# Shaping a nanobody against a phage HTH_XRE protein

The target is an HTH_XRE domain containing protein from an uncultured Caudovirales phage.

Target sequence: MRLSNAVGDTIRLLRTDRSLTLREVSERSKVSLGHLSEIEMGKKNASNEVLEAIAVGLDLSTTELIGEVHDYLKIYDYLKEN

Starting nanobody, numbered sequentially along its chain: QVQLVESGGGLVQAGGSLRLSCAASGYTFSIIAMGWFRQAPGKEREGVAAMSANGTITLYADSVKGRFTISRDKGKNTVYLQMDSLKPEDTATYYCAALRLGDDGERSEQWGQGTQVTVSS

The two are predicted to dock like this:
């Protein structure tokens, strides 16, 4: 699993869990709609600053966002290894 | 120790639906994910769907994406697998499993007894 795919998919799952559109998170985070879309699809790596901004846009601390990425990776390995 | 009890399997016509349930009990605070796996005769066991303990992260095998939905009861360690648009290829024994993380960082897995799902053409 590529890390960029895990990060992007985690952001998408967190956003949809909160019933937020891509535009709403874009507005909250000040990350452009296109850039956020590319990050969610795993096409671009988010810089540390962008990840921090996205966390704010999701009403999460940076620690909480990274924790969710960690959980994603653990579950991906779990599903694929069994 | 964690105990897992599956239910909801059965015989269904192709195109039909089933909902599997898995209740976890016992030492459940160590659970970091729960999921569904399946094994057909003569085939390797494969992961179907999994969910993080907080319910936010869900993952699916490509073969079931869009047809199966994993969900949970809020505040409980019960997960469900809603299976729609079932195909004969979905015929298998379905197992609930819980991934646990010990204090030492070691992973361990708890498995249910399995429930049979048979999809007739």
């Amino acid at each position: 699993m590529r890390l960029s795919n895990a990060v992007g998919d985690t952001i998408r799952l967190l956003r949809t869990d909160r019933s937020l559109t891509l535009r709403e998170v874009s507005e909250r985070s000040k990350v452009s709609l296109g850039h956020l879309s590319e990050i969610e699809m795993g096409k671009k790596n988010a810089s540390n600053e962008v990840l921090e901004a996205i966390a704010v846009g999701l009403d999460l601390s940076t620690t909480e966002l990274i924790g969710e990425v960690h959980d994603y990776l653990k579950i991906y390995d779990y599903l694929k290894e069994n | 120790q964690v105990q897992l009890v599956e239910s909801g399997g059965g015989l269904v016509q192709a195109g039909g639906s089933l909902r599997l349930s898995c209740a976890a009990s016992g030492y459940t605070f160590s659970i970091i994910a729960m999921g569904w796996f399946r094994q057909a005769p003569g085939k390797e066991r494969e992961g179907v769907a999994a969910m993080s303990a907080n319910g936010t992260i869900t993952l699916y095998a490509d073969s079931v994406k869009g047809r199966f939905t994993i969900s949970r009861d809020k505040g409980k360690n019960t997960v469900y697998l809603q299976m729609d648009s079932l195909k004969p290829e979905d015929t298998a024994t379905y197992y609930c499993a819980a991934l646990r993380l010990g204090d030492d960082g070691e992973r361990s897995e708890q498995w249910g007894q399995g429930t049979q799902v048979t999809v007739s053409s």

All structures and outcomes here are computed predictions, not measurements, and real binding may differ.

## CDR2, CDR3 and the target's tyrosines

The first variant makes the substitution p.Leu59Ile in the binder's CDR2, where leucine rests against target Tyr72, Ile75 and Tyr76. It is predicted to bind better and becomes the running best. Isoleucine keeps those contacts and adds target Leu79, so branching closer to the backbone probably suits this hydrophobic patch.

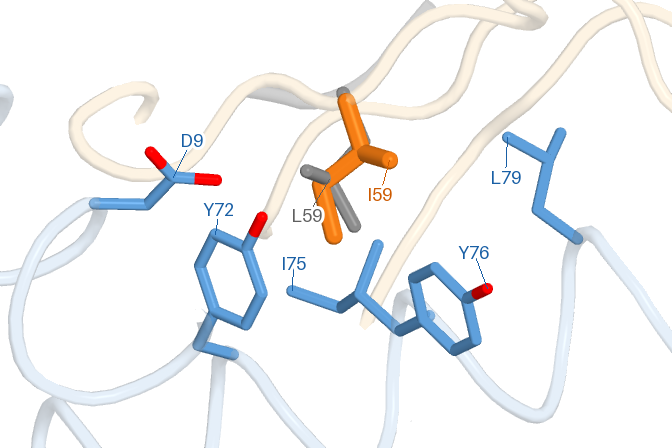
The p.Leu59Ile site, with the old side chain gray, the new one orange, and target Tyr72, Ile75, Tyr76 and Leu79 blue. These views use one predicted model apiece and draw its polar contacts as dashes; the text goes by what most predictions agree on, which may be fewer bonds.

In CDR3, p.Arg100Leu replaces an arginine that has no lasting contact with the target. Predicted affinity is about the same, and Arg100 stays. Leucine finds no partner either, which may be why losing the charge matters so little.

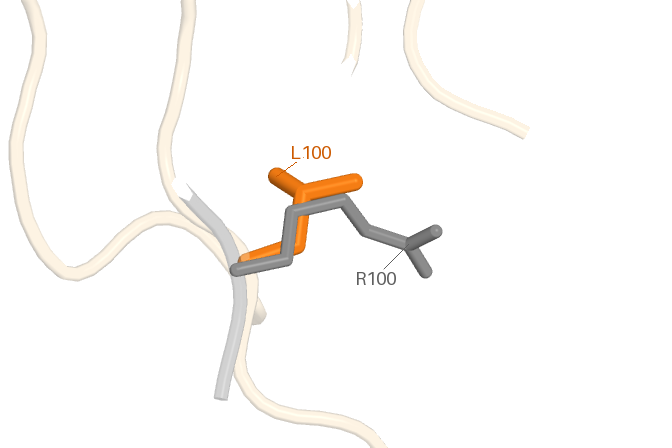
The p.Arg100Leu site, with no target residue near enough to draw.

Binder Ala97 hydrogen bonds to target Tyr78 through its backbone, and p.Ala97Ile enlarges its side chain. This variant is predicted to bind far worse and is dropped. Ile97 lies against the tyrosine, which now hydrogen bonds to binder Glu109 instead. Binder Ala33 and Ala50 lose Tyr78, and binder Ile57 loses target Leu13. The added bulk seems to unseat the tyrosine.

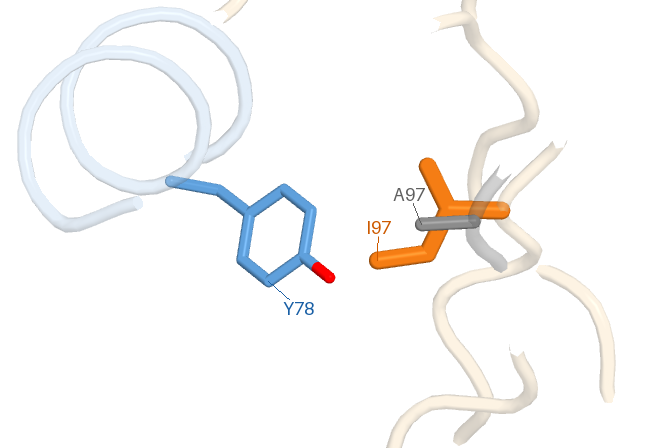
The p.Ala97Ile substitution beside target Tyr78.

The next variant pairs p.Gly35Ala, at a CDR1 glycine that grazes target Tyr78, with p.Ile59Arg, against target Tyr72, Ile75, Tyr76 and Leu79. Predicted affinity is far lower, and neither is kept. No reliable binding arrangement emerges. A charge in the hydrophobic patch or a methyl crowding Tyr78 could be responsible, but their effects cannot be separated.

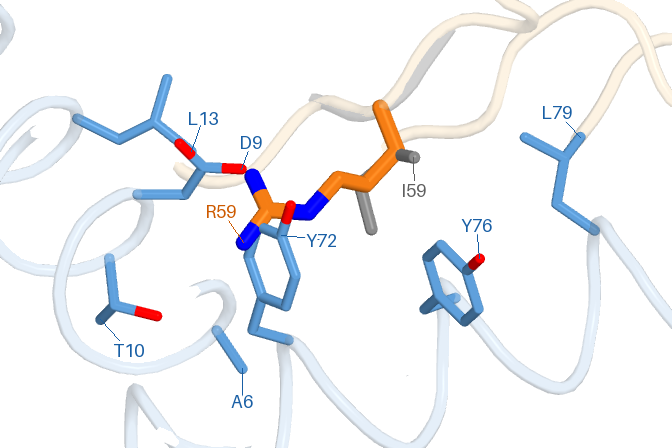
The p.Ile59Arg substitution laid onto the earlier design's pose, near target Leu13, Tyr72, Tyr76 and Leu79.

## Along the CDR2 loop

With p.Thr56Phe, an aromatic ring replaces a binder threonine that touches target Asp17. This is predicted to impair binding severely, so Thr56 remains. The complex cannot be modelled with confidence, though the ring may simply be too large for the site.

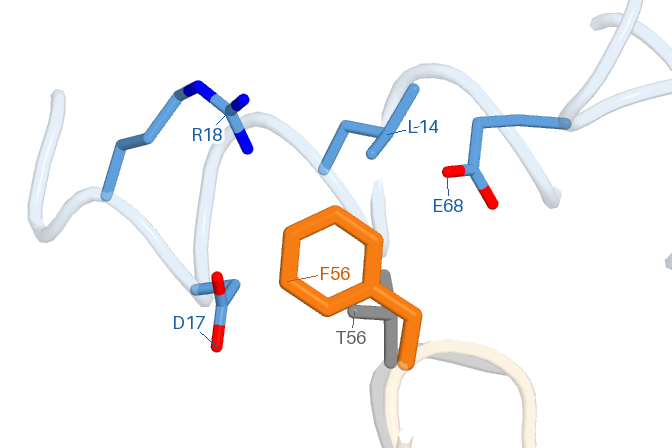
The p.Thr56Phe substitution with target Leu14, Asp17, Arg18 and Glu68.

Next door, binder Ile57 sits among target Leu13, Tyr72 and Ile75. The p.Ile57Phe variant is predicted to bind far worse and is set aside. Its placement on the target is uncertain. Both residues are hydrophobic, which suggests that size and shape are the difficulty.

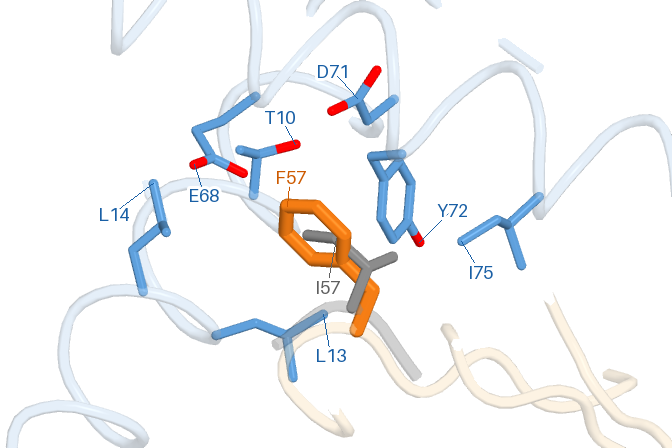
The p.Ile57Phe substitution among target Leu13, Tyr72, Ile75 and their neighbours.

The substitution p.Ser52Leu enlarges a CDR2 serine that only brushes target Ile75. Predicted affinity is much lower, and serine stays. There is no dependable pose to inspect, but a light contact need not mean there is room for a leucine.

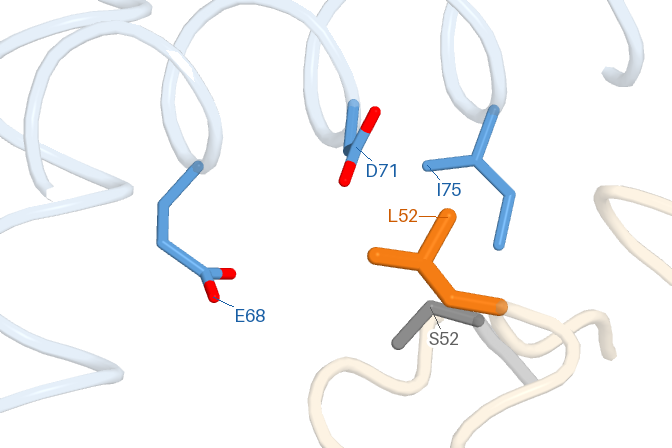
The p.Ser52Leu substitution near target Glu68, Asp71 and Ile75.

At the same serine beside target Ile75, p.Ser52Glu introduces a negative charge. The variant is predicted to bind worse and is not kept. Glu52 meets Ile75 but lies close to the target's acidic Glu68 and Asp71, while binder Ile57 loses target Leu13. Repulsion probably contributes, though neutral leucine's larger setback suggests that space is also tight.

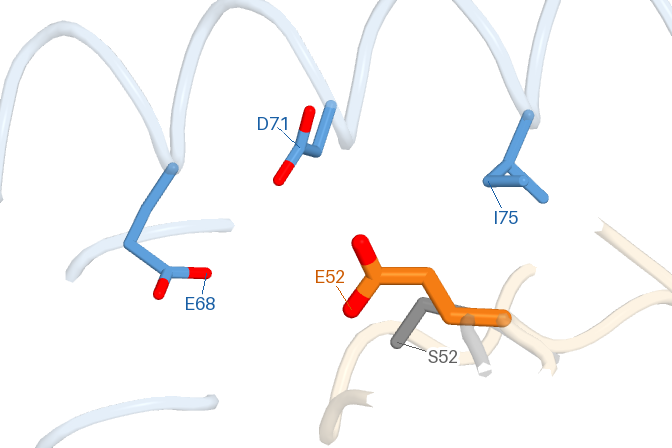
The p.Ser52Glu substitution with target Glu68, Asp71 and Ile75.

## CDR1 and the surrounding contacts

In CDR1, p.Ile32Phe replaces an isoleucine in marginal contact with target Lys74. It is predicted to improve binding and joins the running best. The ring itself makes no consistent contact. Elsewhere, binder Asn54 hydrogen bonds to target Glu68, and binder Leu101 settles against Lys74 with a backbone hydrogen bond, while binder Ala33, Ala50 and Ala97 lose their contacts with target Tyr78. The benefit may come indirectly, through rearranged loops.

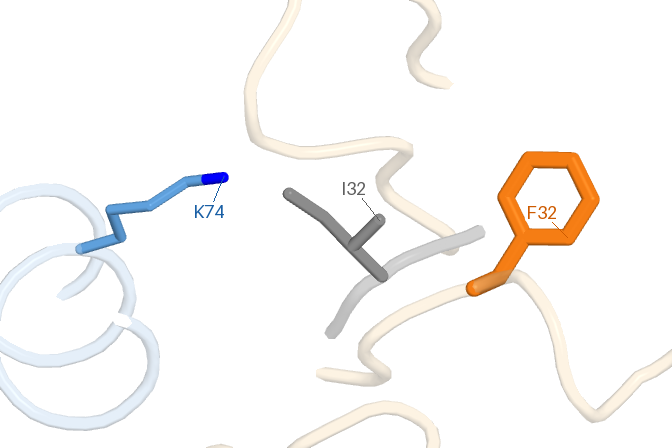
The p.Ile32Phe substitution and target Lys74.

Another variant combines p.Thr56Ile in CDR2 with p.Glu109Ile in CDR3. The threonine now touches target Leu14 and Asp17, and the glutamate hydrogen bonds to target Tyr78. Predicted affinity is higher, and both substitutions are carried forward. Ile56 keeps the threonine's partners, while Ile109 rests against target Asn82. New hydrogen bonds link binder Arg45 to the backbone of Asn82, and the backbone of binder Arg100 to Tyr78. Closer packing may help, but neither substitution can be credited alone.

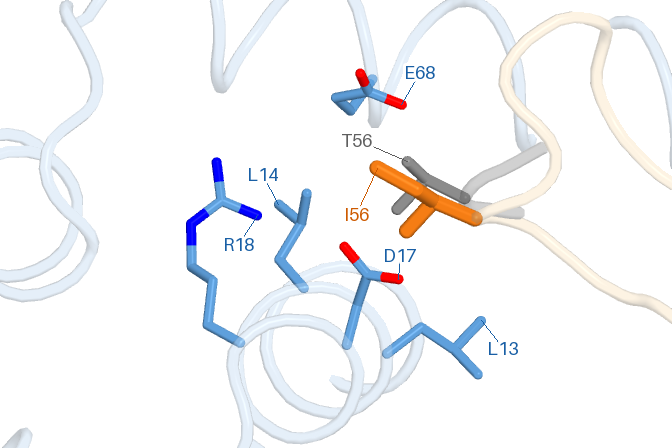
The p.Thr56Ile substitution beside target Leu14, Asp17 and nearby residues.

Within CDR2, p.Ala50Trp comes together with p.Ile57Val. In the running best, the alanine contacts target Leu79, and the isoleucine contacts target Thr10, Leu13 and Tyr72. The pair is predicted to bind far worse and is discarded. With no trustworthy pose, crowding by tryptophan and lost packing from the shorter valine both remain possible causes.

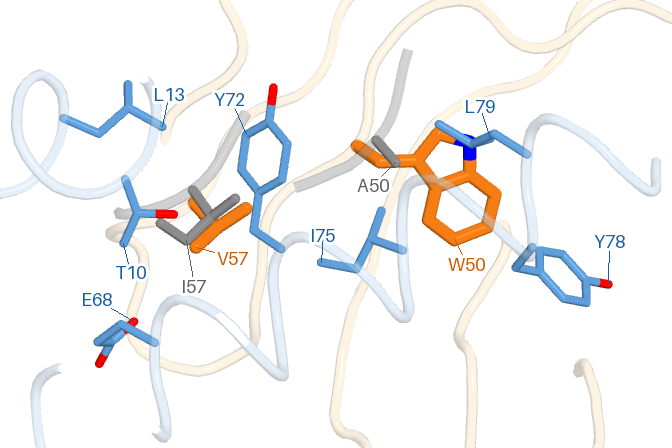
The p.Ala50Trp and p.Ile57Val substitutions with target Thr10, Leu13, Tyr72, Tyr78 and Leu79.

## CDR3 and CDR2 across the target's helices

Binder Leu99 in CDR3 leans on target Tyr78, and p.Leu99Gly removes its side chain. Predicted affinity hardly changes, so the running best keeps leucine. Glycine only skims the tyrosine, but binder Phe32 and Ala33 now reach it, and Phe32 replaces Ala33 against target Ile75. Binder Asn54 loses its bond to target Glu68, and binder Ile56 loses target Leu14. The new CDR1 contacts may offset these losses.

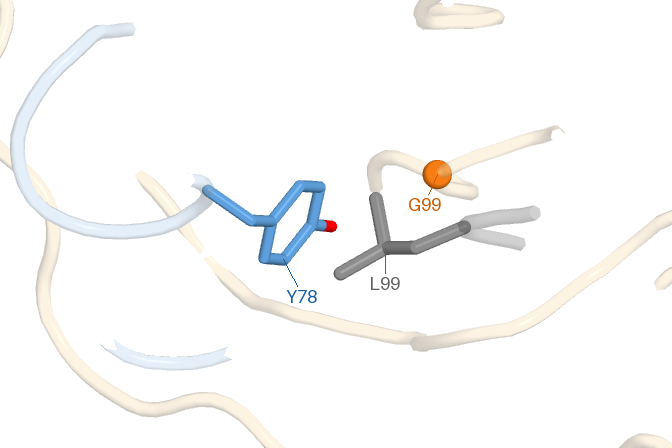
The p.Leu99Gly substitution next to target Tyr78.

Further along CDR3, p.Leu101Lys puts a charge where leucine touches target Lys74 and Ile75. The variant is predicted to bind about as well and is not adopted. Lysine holds no stable contact, and binder Ala33 loses Ile75, so the leucine's packing appears to contribute little.

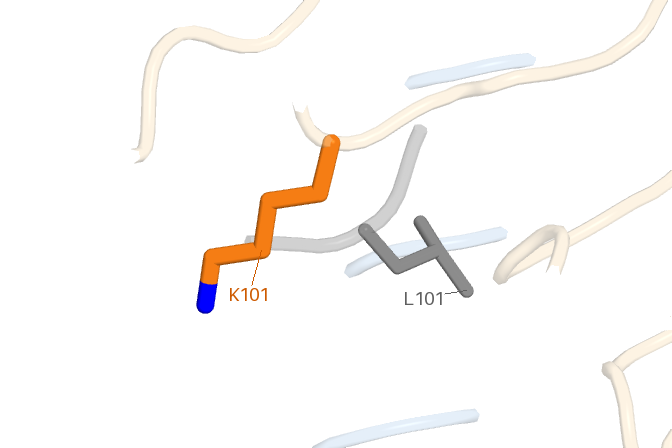
The p.Leu101Lys site, with the old binder laid onto the new pose and no target residue close enough to draw.

Back in CDR2, p.Ile56Met changes the residue lying against target Leu14 and Asp17. It is predicted to impair binding greatly, and Ile56 stays. Methionine retains only Asp17. Binder Phe32 gains target Lys74 and Ile75, but binder Ile57 loses target Leu13, and binder Arg45 loses its bond to target Asn82. Taken with the earlier phenylalanine, this suggests that position 56 needs a compact, beta-branched side chain such as threonine or isoleucine.

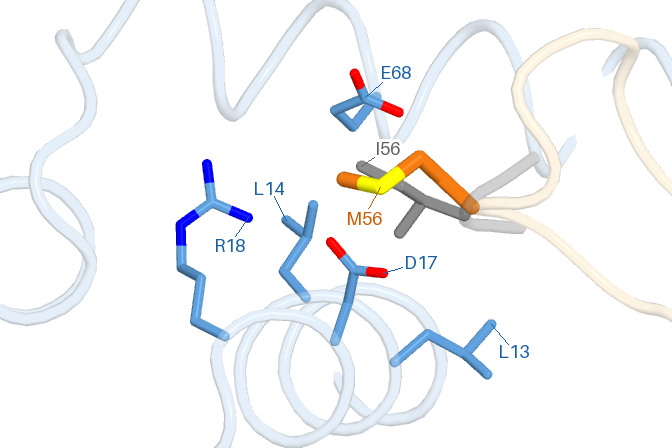
The p.Ile56Met substitution near target Leu13, Leu14 and Asp17.

The substitutions p.Ile59Phe and p.Leu101Asn are made together. Binder Ile59 covers target Tyr72, Ile75, Tyr76 and Leu79, while binder Leu101 touches target Lys74 and Ile75. Predicted affinity is far lower, and neither is retained. Phe59 trades Tyr76 and Leu79 for target Lys80, and Asn101 scarcely reaches the target. Binder Ala50 and Ser52 gain contacts, but binder Phe37 and Arg45 lose target Asn82, and binder Ile57 loses Tyr72. Since position 101 tolerates lysine, the ring at 59 is the likelier cause, though it is never tested alone.

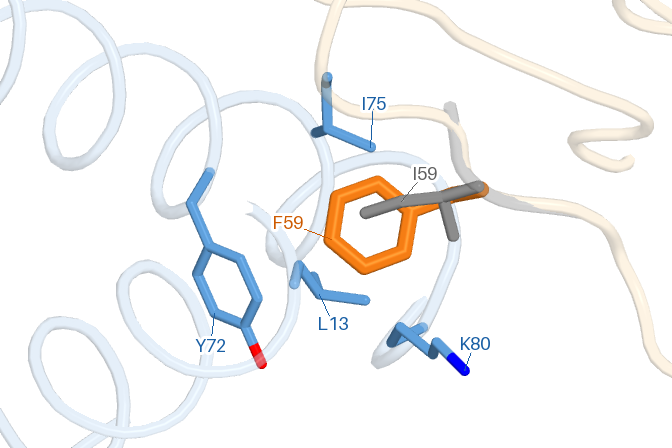
The p.Ile59Phe site, with the old binder laid onto the new pose, near target Leu13, Tyr72, Ile75 and Lys80.

With p.Leu101Phe, the binder leucine beside target Lys74 and Ile75 becomes aromatic. Predicted binding is essentially unchanged, and Leu101 remains. The ring keeps both partners and adds target Tyr78, another sign that contacts from this side chain may carry little weight.

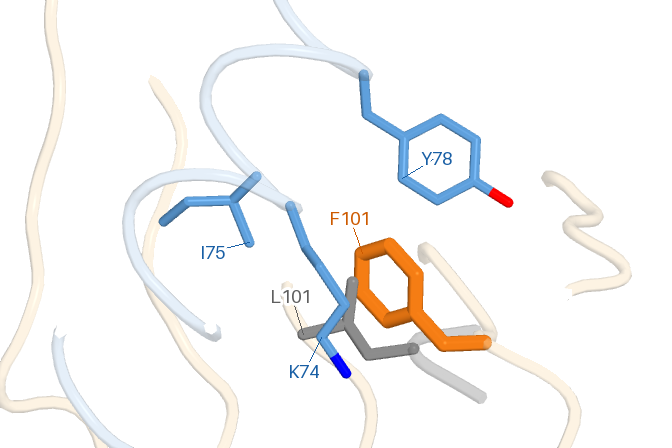
The p.Leu101Phe substitution with target Lys74, Ile75 and Tyr78.

In CDR3, p.Arg107Phe replaces an arginine that lies against target Tyr78 and forms a salt bridge with target Glu81. The variant is predicted to bind better and becomes the running best. The pose shifts, with Phe107 meeting target Lys74 and binder Phe32 settling onto target Asp71, Lys74 and Ile75. The salt bridge disappears, as do the hydrogen bonds from binder Asn54 and Arg100 and binder Ile57's contact with target Leu13. Aromatic packing along the lysine's hydrocarbon stem may outweigh these losses.

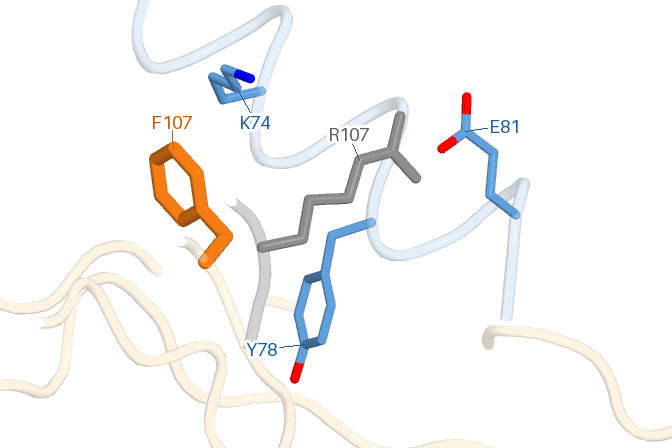
The p.Arg107Phe substitution with target Lys74, Tyr78 and Glu81.

## The whole interface

The best design overall carries p.Ile32Phe, p.Thr56Ile, p.Leu59Ile, p.Arg107Phe and p.Glu109Ile. It is predicted to bind far better than the starting nanobody, with a confidently modelled interface.

Final sequence: QVQLVESGGGLVQAGGSLRLSCAASGYTFSIFAMGWFRQAPGKEREGVAAMSANGIITIYADSVKGRFTISRDKGKNTVYLQMDSLKPEDTATYYCAALRLGDDGEFSIQWGQGTQVTVSS

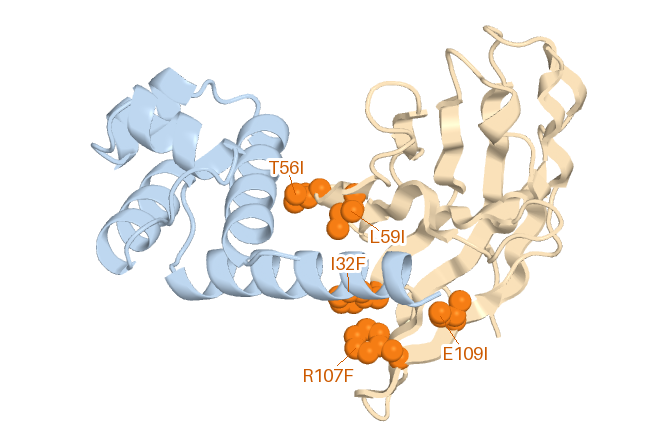
The final complex, with the target pale blue, the binder pale orange and side chains that differ from the start as orange spheres.

The predictions favor a closely fitted, largely hydrophobic surface against the target helix bearing Tyr72, Ile75, Tyr78 and Leu79. In CDR2, that means isoleucines at 57 and 59, with another at 56 reaching target Leu14 and Asp17. Phenylalanines are favored at binder positions 32 and 107, around target Lys74.

Target Tyr78 is held by the backbones of binder Gly35 and Ala97 and surrounded by binder Phe37, Ala50, Leu99 and Ile109. A small side chain appears important at 97, and possibly at 35 and 50. Binder Phe37, Arg45, Ile109 and Trp111 hold the target's terminal Asn82.

The predictions argue against bulk at binder positions 52 and 97, long or aromatic side chains at 56, a ring at 57, and negative charge near target Glu68 and Asp71. Arginine and phenylalanine at binder position 59 are also suspect, although each appears only in a paired variant. The side chains tried alone at binder positions 99, 100 and 101 make little predicted difference.